# Mutating an antibody Fv against an HMA domain-containing protein, round by round

Target, HMA domain-containing protein from *Dyadobacter* (possibly one domain of it): MVEIFKTNVEKPNQARILINLIQLTFNGYAATFDLEDCDKVLRIKSADCEICAKSVIRVIRQSGFQAEILEDENQTTTLYSTKLSSLFQ

Starting antibody Fv, with VH residues written H: and VL residues L:, numbered sequentially along each chain: VH: EVQLVQSGAEVKKPGESLRISCKGSGYNVLLNSIEWVRQMPGKGLEWMGDINPFFGIKTYSPSFQGHVTISADKSISTAYLQWSSLKASDTAMYYCARWLVTEDSERIYWGQGTLVTVSS VL: DIVMTQTPLSLPVTPGEPASISCKSSQSLKLEGLDEDDLTWYLQKPGQSPQLLIYWQSTRASGVPDRFSGSGSGTDFTLKISRVEAEDVGVYYCQNLVTAILTFGQGTKLEIK

Folding the sequences together gives this model.
Amino acid sequence: MVEIFKTNVEKPNQARILINLIQLTFNGYAATFDLEDCDKVLRIKSADCEICAKSVIRVIRQSGFQAEILEDENQTTTLYSTKLSSLFQ
Amino acid sequence: EVQLVQSGAEVKKPGESLRISCKGSGYNVLLNSIEWVRQMPGKGLEWMGDINPFFGIKTYSPSFQGHVTISADKSISTAYLQWSSLKASDTAMYYCARWLVTEDSERIYWGQGTLVTVSS
Amino acid sequence: DIVMTQTPLSLPVTPGEPASISCKSSQSLKLEGLDEDDLTWYLQKPGQSPQLLIYWQSTRASGVPDRFSGSGSGTDFTLKISRVEAEDVGVYYCQNLVTAILTFGQGTKLEIK
Repeated sequence: MVEIFKTNVEKPNQARILINLIQLTFNGYAATFDLEDCDKVLRIKSADCEICAKSVIRVIRQSGFQAEILEDENQTTTLYSTKLSSLFQ
Repeated sequence: EVQLVQSGAEVKKPGESLRISCKGSGYNVLLNSIEWVRQMPGKGLEWMGDINPFFGIKTYSPSFQGHVTISADKSISTAYLQWSSLKASDTAMYYCARWLVTEDSERIYWGQGTLVTVSS
Repeated sequence: DIVMTQTPLSLPVTPGEPASISCKSSQSLKLEGLDEDDLTWYLQKPGQSPQLLIYWQSTRASGVPDRFSGSGSGTDFTLKISRVEAEDVGVYYCQNLVTAILTFGQGTKLEIK
């Protein structure tokens, strides 16, 4: 399962700490950031369970940042396909 | 057990400074924001602002921007609300609150409140 | 900033009867890609700190009886109590959790008549 979020996280050290927080809070989630993307994309992967996007959003907001789901319509096939091909980056 | 313990009631005069505190104890949720909420006598709840002690990011309600200072000391899990010059209109109960998010649920913990009385 | 408007402001209720509280926001609280809006309900009992009743519009907090339910979407939200009990007395607040400024409604005082 994969969920993609737009965020306002800017700094690599902030992203690293948030990855650790998400992975400690949610059993089995793997998190990565693409801060080069204009949307400061957060990618969450879980092998065996559904991703609770609401809870991920709450965790990000309680860290002082913002997050929202990137919808399929907001993820054009070309851009979205490029980001998905780097899923494990 | 997670608890938020606020500093004791204060009786002050207009023009005096004041800092009140909200200390988290029990399960340590260092990365979650702490919120401040005002309740004037006989009135409703007003969100004042929040701070994330770890990242240092804070937000003020426009009604409170420039009138109070929100700060934190993450080393002792404590958030602060402070005035440089109190007014009679600052007389109110002040609450702090903190969310806890787990994989299954969300909770919010409230402090017991700090009553601030500002009178001549 | 989002204005949260509650009606009624005072709600006298006979024990055992249902109660309904409306909360309206000046802007949509809908979040992209989610079915539920980030609207929260609290109860403040006399002399106490507020307590969480409902989060994410319709999710009951731990320990909240199933007689409490939340519904609505967009700008119009409702808290319902199917059978009011004496312990339900207090002031009910809605709160926007969507924006950076987390505005409360004015409160609805529920009283037993």

All structures and binding outcomes here are computed from modeled complexes of target and antibody, not measured.

## Round 1: H:F55E

In the presence of H:F55E, binding to the target is predicted to be diminished, so the parent sequence stays as it was. H:F55 sits in CDR-H2, where its ring packs against target Q14, I17, L18, S63 and F65. H:E55 hydrogen-bonds with Q14 and still packs on F65, but loses I17, L18 and S63. The likely reason is polarity: a charged carboxylate is a poor replacement for an aromatic ring among greasy target side chains, and one hydrogen bond doesn't seem to cover the loss.

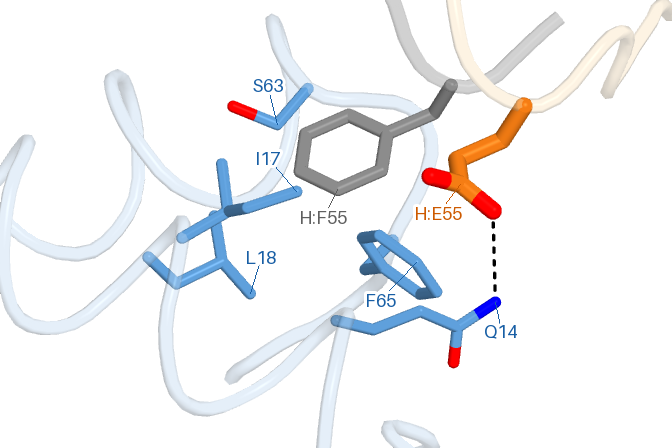
Close-up of H:F55E with target Q14, I17, L18, S63 and F65; the old side chain is gray, the new one orange and the target residues blue. These views use one predicted model apiece and draw its polar contacts as dashes; a bond that most other predictions lack is treated as absent in the text.

## Round 2: L:T99D

The modeled interface with the target after L:T99D is plausibly as stable as before, and the mutation isn't carried forward. L:T99 is in CDR-L3, and its backbone hydrogen-bonds to target R61. With aspartate there, that bond is gone and only a slight touch on R61 remains. An acid beside an arginine sounds promising, but the model shows no salt bridge. The flat outcome suggests that the original backbone bond contributes little.

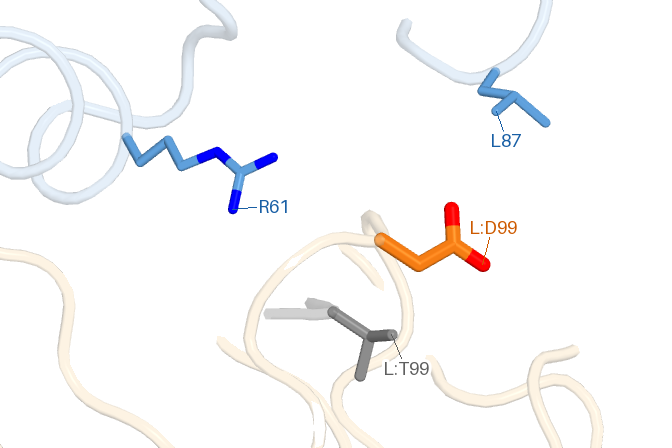
Close-up of L:T99D with target R61 and L87.

## Round 3: H:V101E

Taken on its own, H:V101E is predicted to disfavor binding, and the parent sequence is kept. H:V101, in CDR-H3, packs on target R58 and V59. H:E101 keeps the R58 contact without forming a salt bridge, and loses V59. Elsewhere, H:N32 gains packing on Q62 while L:E32 loses its contact with E71. A plausible reading is that swapping a small hydrophobic side chain for a charged one gives up the greasy contact with V59 and gets little back.

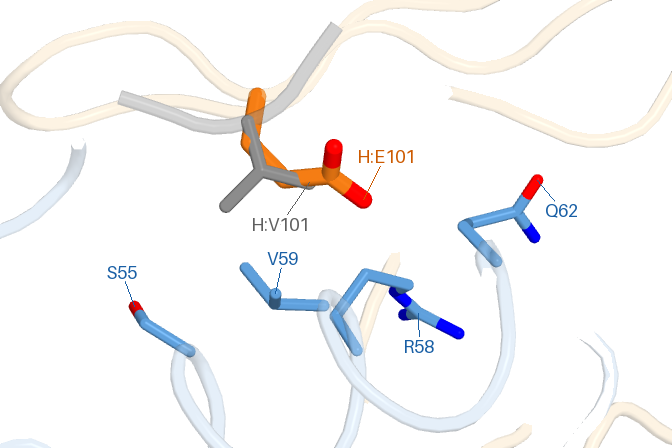
Close-up of H:V101E with target S55, R58, V59 and Q62.

## Round 4: L:L102W

With L:L102W in place, predicted binding to the target appears unaffected; the parent sequence doesn't change. L:L102 lies in CDR-L3 and makes only marginal contact with target R61. The much larger tryptophan is just as marginal, now against Q62. Around it, L:D38 gains a salt bridge with R61, while H:E103 loses its hydrogen bond to the N27 backbone and L:T99 loses its backbone bond to R61. Extra aromatic bulk probably can't help much where it finds so little target surface to cover.

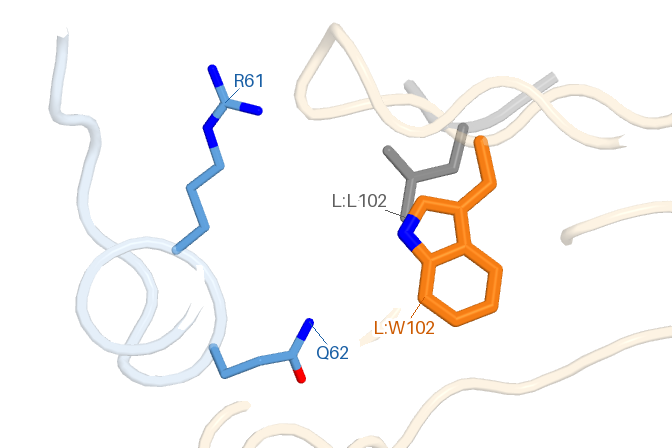
Close-up of L:L102W with target R61 and Q62.

## Round 5: H:N32F

The interface with the target after H:N32F is predicted to be more stable, and this mutation becomes part of the parent sequence. H:N32, in CDR-H1, hardly meets target Q62; H:F32 packs on it properly. Nearby, H:L31 picks up I17 and H:E103 packs on N27, while L:E32 loses its contact with E71. The simplest inference is size: a large aromatic ring covers target surface that the small, polar asparagine leaves mostly untouched.

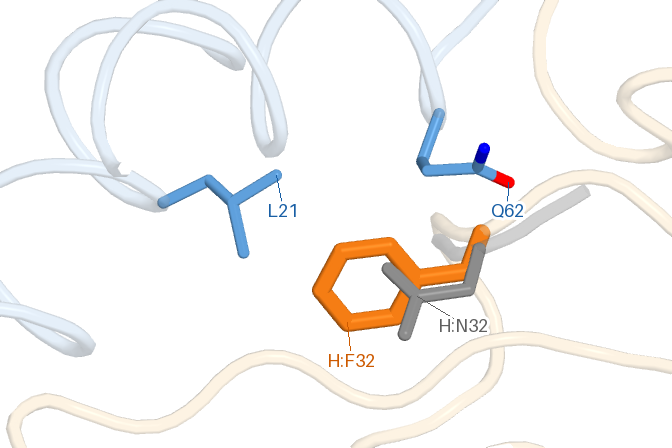
Close-up of H:N32F with target L21 and Q62.

## Round 6: H:F32Y + H:V101H + L:L31I

Taken together, H:F32Y, H:V101H and L:L31I are predicted to disfavor binding strongly, and none is kept. On paper the heavy chain looks fine. H:Y32 packs on target L21, V59 and Q62, more than H:F32 did, and H:H101 keeps both R58 and V59. In CDR-L1, L:I31 trades slight touches on K54 and I57 for one on R61, and H:L31 loses I17. These modest shifts don't explain so large a drop, and nothing here shows which mutation is responsible.

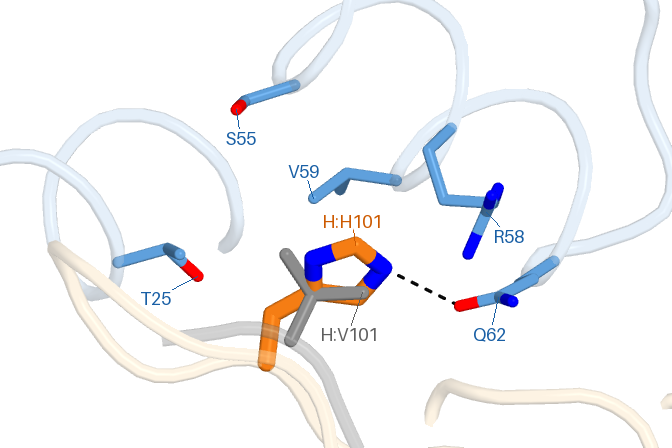
Close-up of H:V101H with target T25, S55, R58, V59 and Q62.

## Round 7: H:S105T + L:D38A + L:T59D

In the presence of H:S105T, L:D38A and L:T59D, binding to the target is predicted to be diminished, so the parent sequence stands. H:S105 in CDR-H3 has no steady target contact, and neither does its threonine replacement. L:D38 in CDR-L1 forms a salt bridge with target R58, which alanine cannot make. L:D59 in CDR-L2 gains a salt bridge with K54, and H:L31 loses I17. The lost charge pair at R58 is a reasonable suspect, though the three changes aren't separated.

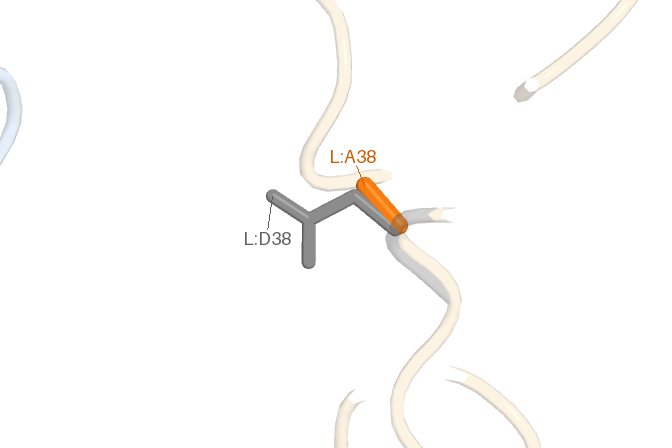
Close-up of L:D38A, with the old binder laid onto the new pose; no target residue is close enough to be drawn.

## Round 8: H:W99D + H:E103F + L:W56D

The interface with the target after H:W99D, H:E103F and L:W56D is predicted to be far less stable, and the parent sequence is unchanged. Beforehand, H:W99 packs on target Q62, H:E103 packs on N27 and hydrogen-bonds to its backbone, and L:W56 lies over K54 and R58. Afterward, the model can't place the antibody on the target with any confidence, so there are no new contacts worth reading. Losing two large aromatic side chains at once may well be part of it, but the blame can't be divided.

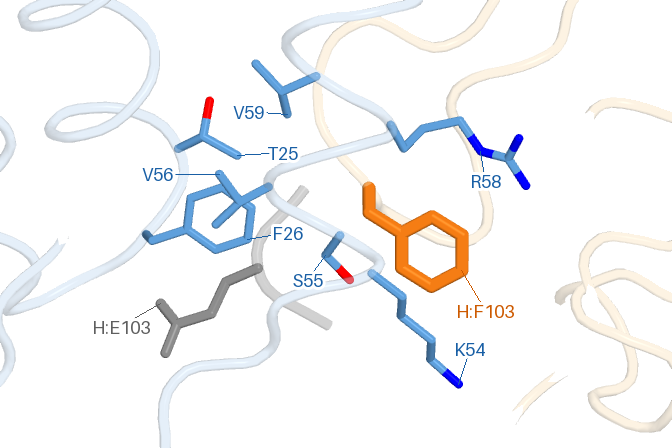
Close-up of H:E103F, with the variant laid onto the earlier design's pose, and target T25, F26, K54, S55, V56, R58 and V59.

## Round 9: H:S33K + L:E32K + L:V98Y

Taken together, H:S33K, L:E32K and L:V98Y are predicted to favor binding, and all three join H:N32F in the parent sequence. In CDR-H1, H:K33 keeps the backbone-to-backbone hydrogen bond with target Q62; its side chain packs on Q62 where serine's had hydrogen-bonded to the Q62 backbone. In CDR-L1, L:E32 was an acid packed on acidic E68, whereas L:K32 forms a salt bridge with E68 and packs on E71. In CDR-L3, L:Y98 keeps its backbone bond to R61.

H:F32 also gains L21 and L:L31 gains I57, while H:F55 loses S63. The charge reversal at L:32 is the most readable improvement, but no variant isolates it.

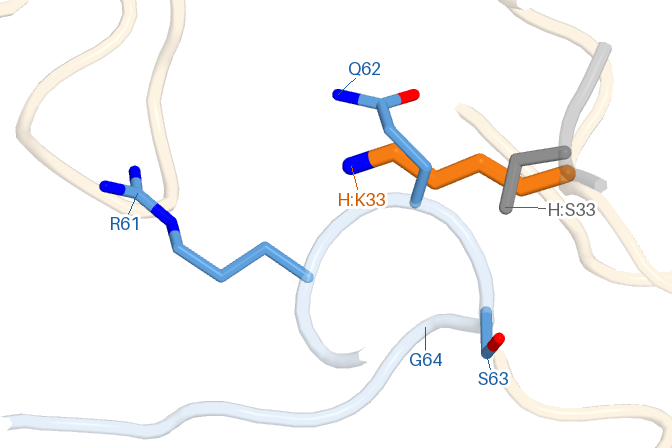
Close-up of H:S33K with target R61, Q62, S63 and G64.

## Round 10: H:N52Q + H:E103R + L:A100P

With H:N52Q, H:E103R and L:A100P in place, predicted binding to the target appears unaffected, and the parent sequence is retained. In CDR-H2, H:Q52 still packs on target S63 but loses the side-chain hydrogen bond to the S63 backbone. In CDR-H3, H:R103 keeps F26 and swaps packing on N27 for a hydrogen bond to the N27 backbone. L:P100 touches Q66 as lightly as alanine did. H:K33 gains G64, and L:Y98 loses its backbone bond to R61. Small gains and losses plausibly cancel.

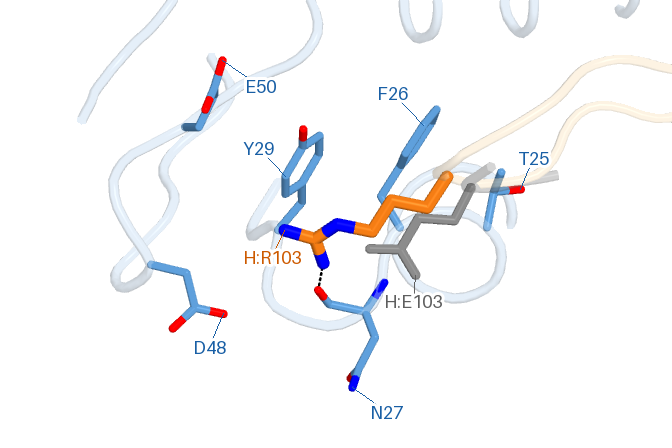
Close-up of H:E103R with target T25, F26, N27, Y29, D48 and E50.

## Round 11: H:F55W + H:E106D + L:L97N

The interface with the target after H:F55W, H:E106D and L:L97N is predicted to be less stable, so none is carried forward. H:W55 keeps target Q14, I17 and F65 but loses L18. H:D106, in CDR-H3, holds the salt bridge with R58 but no longer packs on it, as might be expected of a shorter acid. L:N97 brushes R58 and R61 just as leucine did. H:F32 loses L21, H:I57 loses G64 and H:E103 loses N27. Contact thins out in several places, and no single mutation can be blamed.

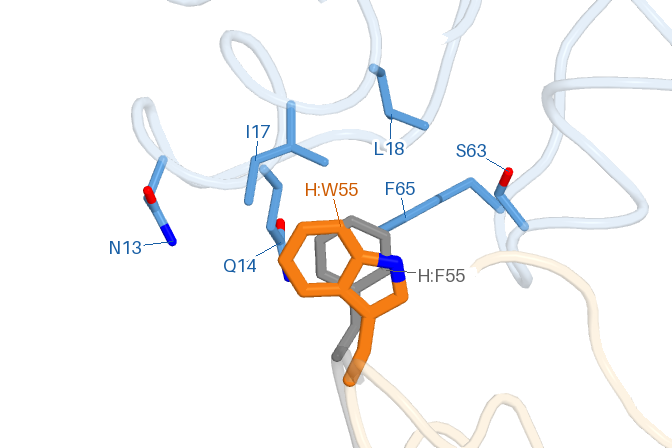
Close-up of H:F55W with target N13, Q14, I17, L18, S63 and F65.

## Round 12: H:E35S + H:F55M + H:V101T

Taken together, H:E35S, H:F55M and H:V101T are predicted to be binding-neutral, and the parent sequence remains. H:E35 only grazes target Q62, and H:S35 makes no steady contact. H:M55 still packs on Q14, I17, L18 and F65, and its backbone now hydrogen-bonds to Q14. H:T101 keeps R58 and V59. Other contacts shift both ways. Methionine is hydrophobic, which probably lets it stand in for phenylalanine here in a way glutamate doesn't.

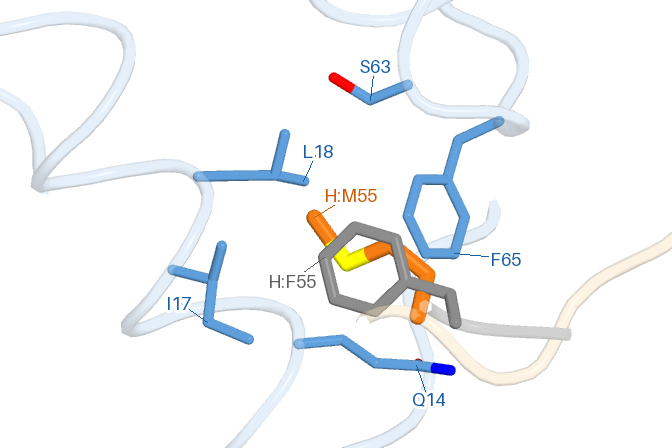
Close-up of H:F55M with target Q14, I17, L18, S63 and F65.

## Round 13: H:V29F + L:T99S + L:L102Y

In the presence of H:V29F, L:T99S and L:L102Y, predicted binding to the target appears unaffected, and the parent sequence is kept. H:29 in CDR-H1 and L:99 have no steady target contact before or after. L:L102 has none either, but L:Y102 hydrogen-bonds with target Q62. Meanwhile H:E103 loses its packing on N27. The new bond is probably too minor, or too well offset, to shift the prediction.

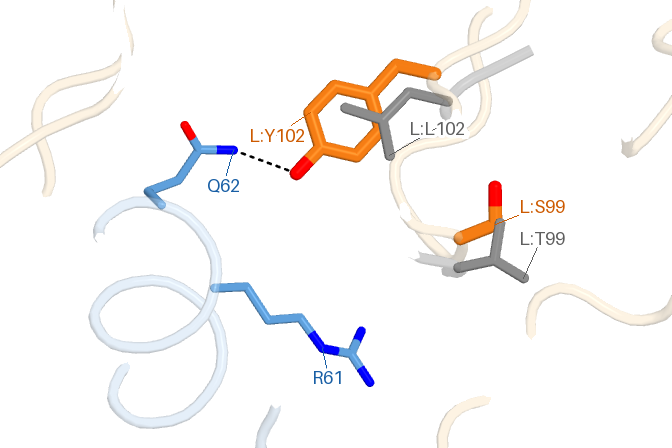
Close-up of L:L102Y and L:T99S with target R61 and Q62.

## Round 14: H:W99D

The interface with the target after H:W99D alone is predicted to be less stable, and the parent sequence holds. H:W99 packs on target Q62. H:D99 still does, and adds a salt bridge with R58, while H:F55 regains S63. By contact type this looks like a gain, yet the prediction goes the other way. R58 already pairs with H:E106 and L:D38, so a third acid may add little to offset the loss of a big aromatic side chain.

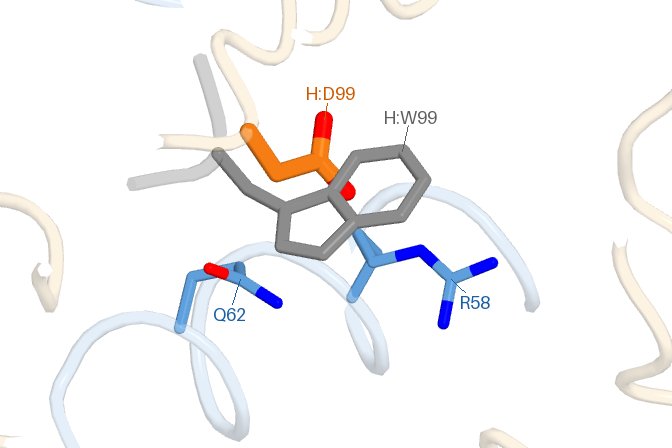
Close-up of H:W99D with target R58 and Q62.

## Round 15: H:V101F + H:E103P + L:W56R

Taken together, H:V101F, H:E103P and L:W56R are predicted to disfavor binding strongly, and the parent sequence is unchanged. H:F101 keeps target R58 and V59 and adds Q62. H:P103 loses F26 and N27, leaving a faint touch on T25. In CDR-L2, L:R56 packs on K54 despite the like charge and hydrogen-bonds with S55, but loses R58. L:L31 also loses I57, and L:K32 loses E71. Arginine probably can't replace tryptophan's broad cover over K54 and R58, though the three effects remain tangled.

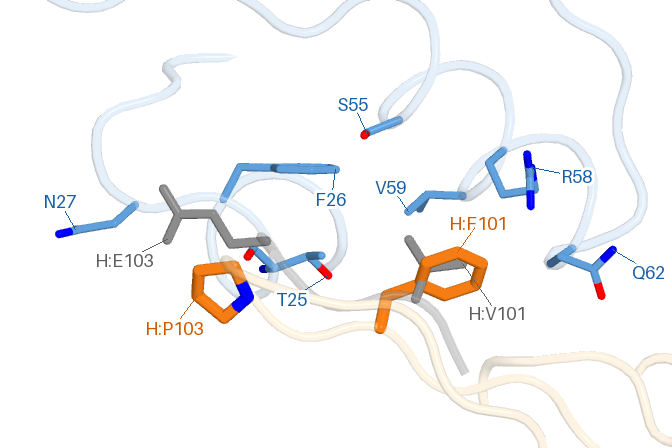
Close-up of H:V101F and H:E103P with target T25, F26, N27, S55, R58, V59 and Q62.

## Round 16: H:I57M + H:E103S + L:W56E

With H:I57M, H:E103S and L:W56E in place, binding to the target is predicted to be greatly diminished, and the parent sequence stays. In CDR-H2, H:M57 keeps target F65 but loses G64. H:S103 keeps F26 but loses N27. L:E56 forms a salt bridge with K54 yet loses R58, and L:L31 loses I57. Even a favorable charge at L:56 doesn't rescue this combination, which hints that tryptophan's size matters there, without proving it.

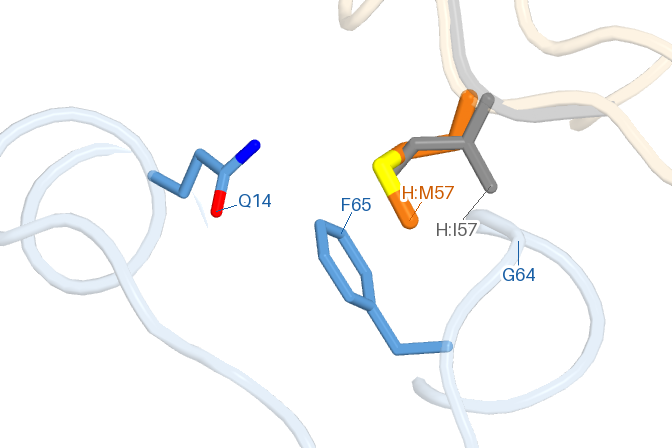
Close-up of H:I57M with target Q14, G64 and F65.

## The overall best

The best predicted design carries H:N32F, H:S33K, L:E32K and L:V98Y, and is predicted to bind better than the starting antibody: VH: EVQLVQSGAEVKKPGESLRISCKGSGYNVLLFKIEWVRQMPGKGLEWMGDINPFFGIKTYSPSFQGHVTISADKSISTAYLQWSSLKASDTAMYYCARWLVTEDSERIYWGQGTLVTVSS VL: DIVMTQTPLSLPVTPGEPASISCKSSQSLKLKGLDEDDLTWYLQKPGQSPQLLIYWQSTRASGVPDRFSGSGSGTDFTLKISRVEAEDVGVYYCQNLYTAILTFGQGTKLEIK

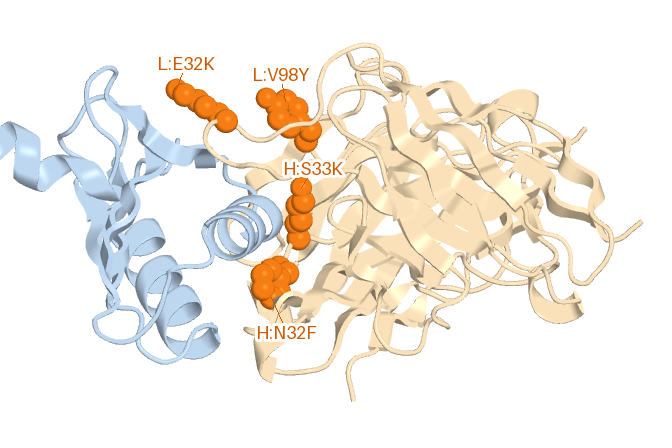
The whole final complex, with the target pale blue, the binder pale orange and the side chains that differ from the start shown as orange spheres.

## What this target wants from a binder

The predictions favor a hydrophobic heavy-chain patch over target I17, L18, L21 and F65. H:55 is its center: phenylalanine suits it, methionine seems tolerated in combination, and glutamate is best avoided. H:F32 is the clearest single gain, extending aromatic cover beside Q62. H:W99 is worth keeping, since aspartate does worse there even with a new salt bridge. At H:101, valine works and threonine appears tolerable, while glutamate costs binding.

Charge should follow the target's own. Near basic K54 and R58, the acids L:E36, L:D38 and H:E106 form salt bridges; losing L:D38 or shortening H:E106 coincides with weaker predictions, always alongside other changes. Near acidic E68 and E71, lysine at L:32 looks better than glutamate, though it arrived with two other mutations.

L:W56 covers both K54 and R58. Aspartate, arginine and glutamate there all appear in strongly weakened combinations, but H:E103 changes each time too, so the safest course is to leave the tryptophan alone. H:E103 itself tolerates arginine in one neutral combination. L:99 and L:102 seem forgiving, and so offer little to gain.

The broader lesson is to count what a mutation gives up as well as what it adds: in these predictions, a new hydrogen bond or salt bridge often fails to repay lost hydrophobic or aromatic cover.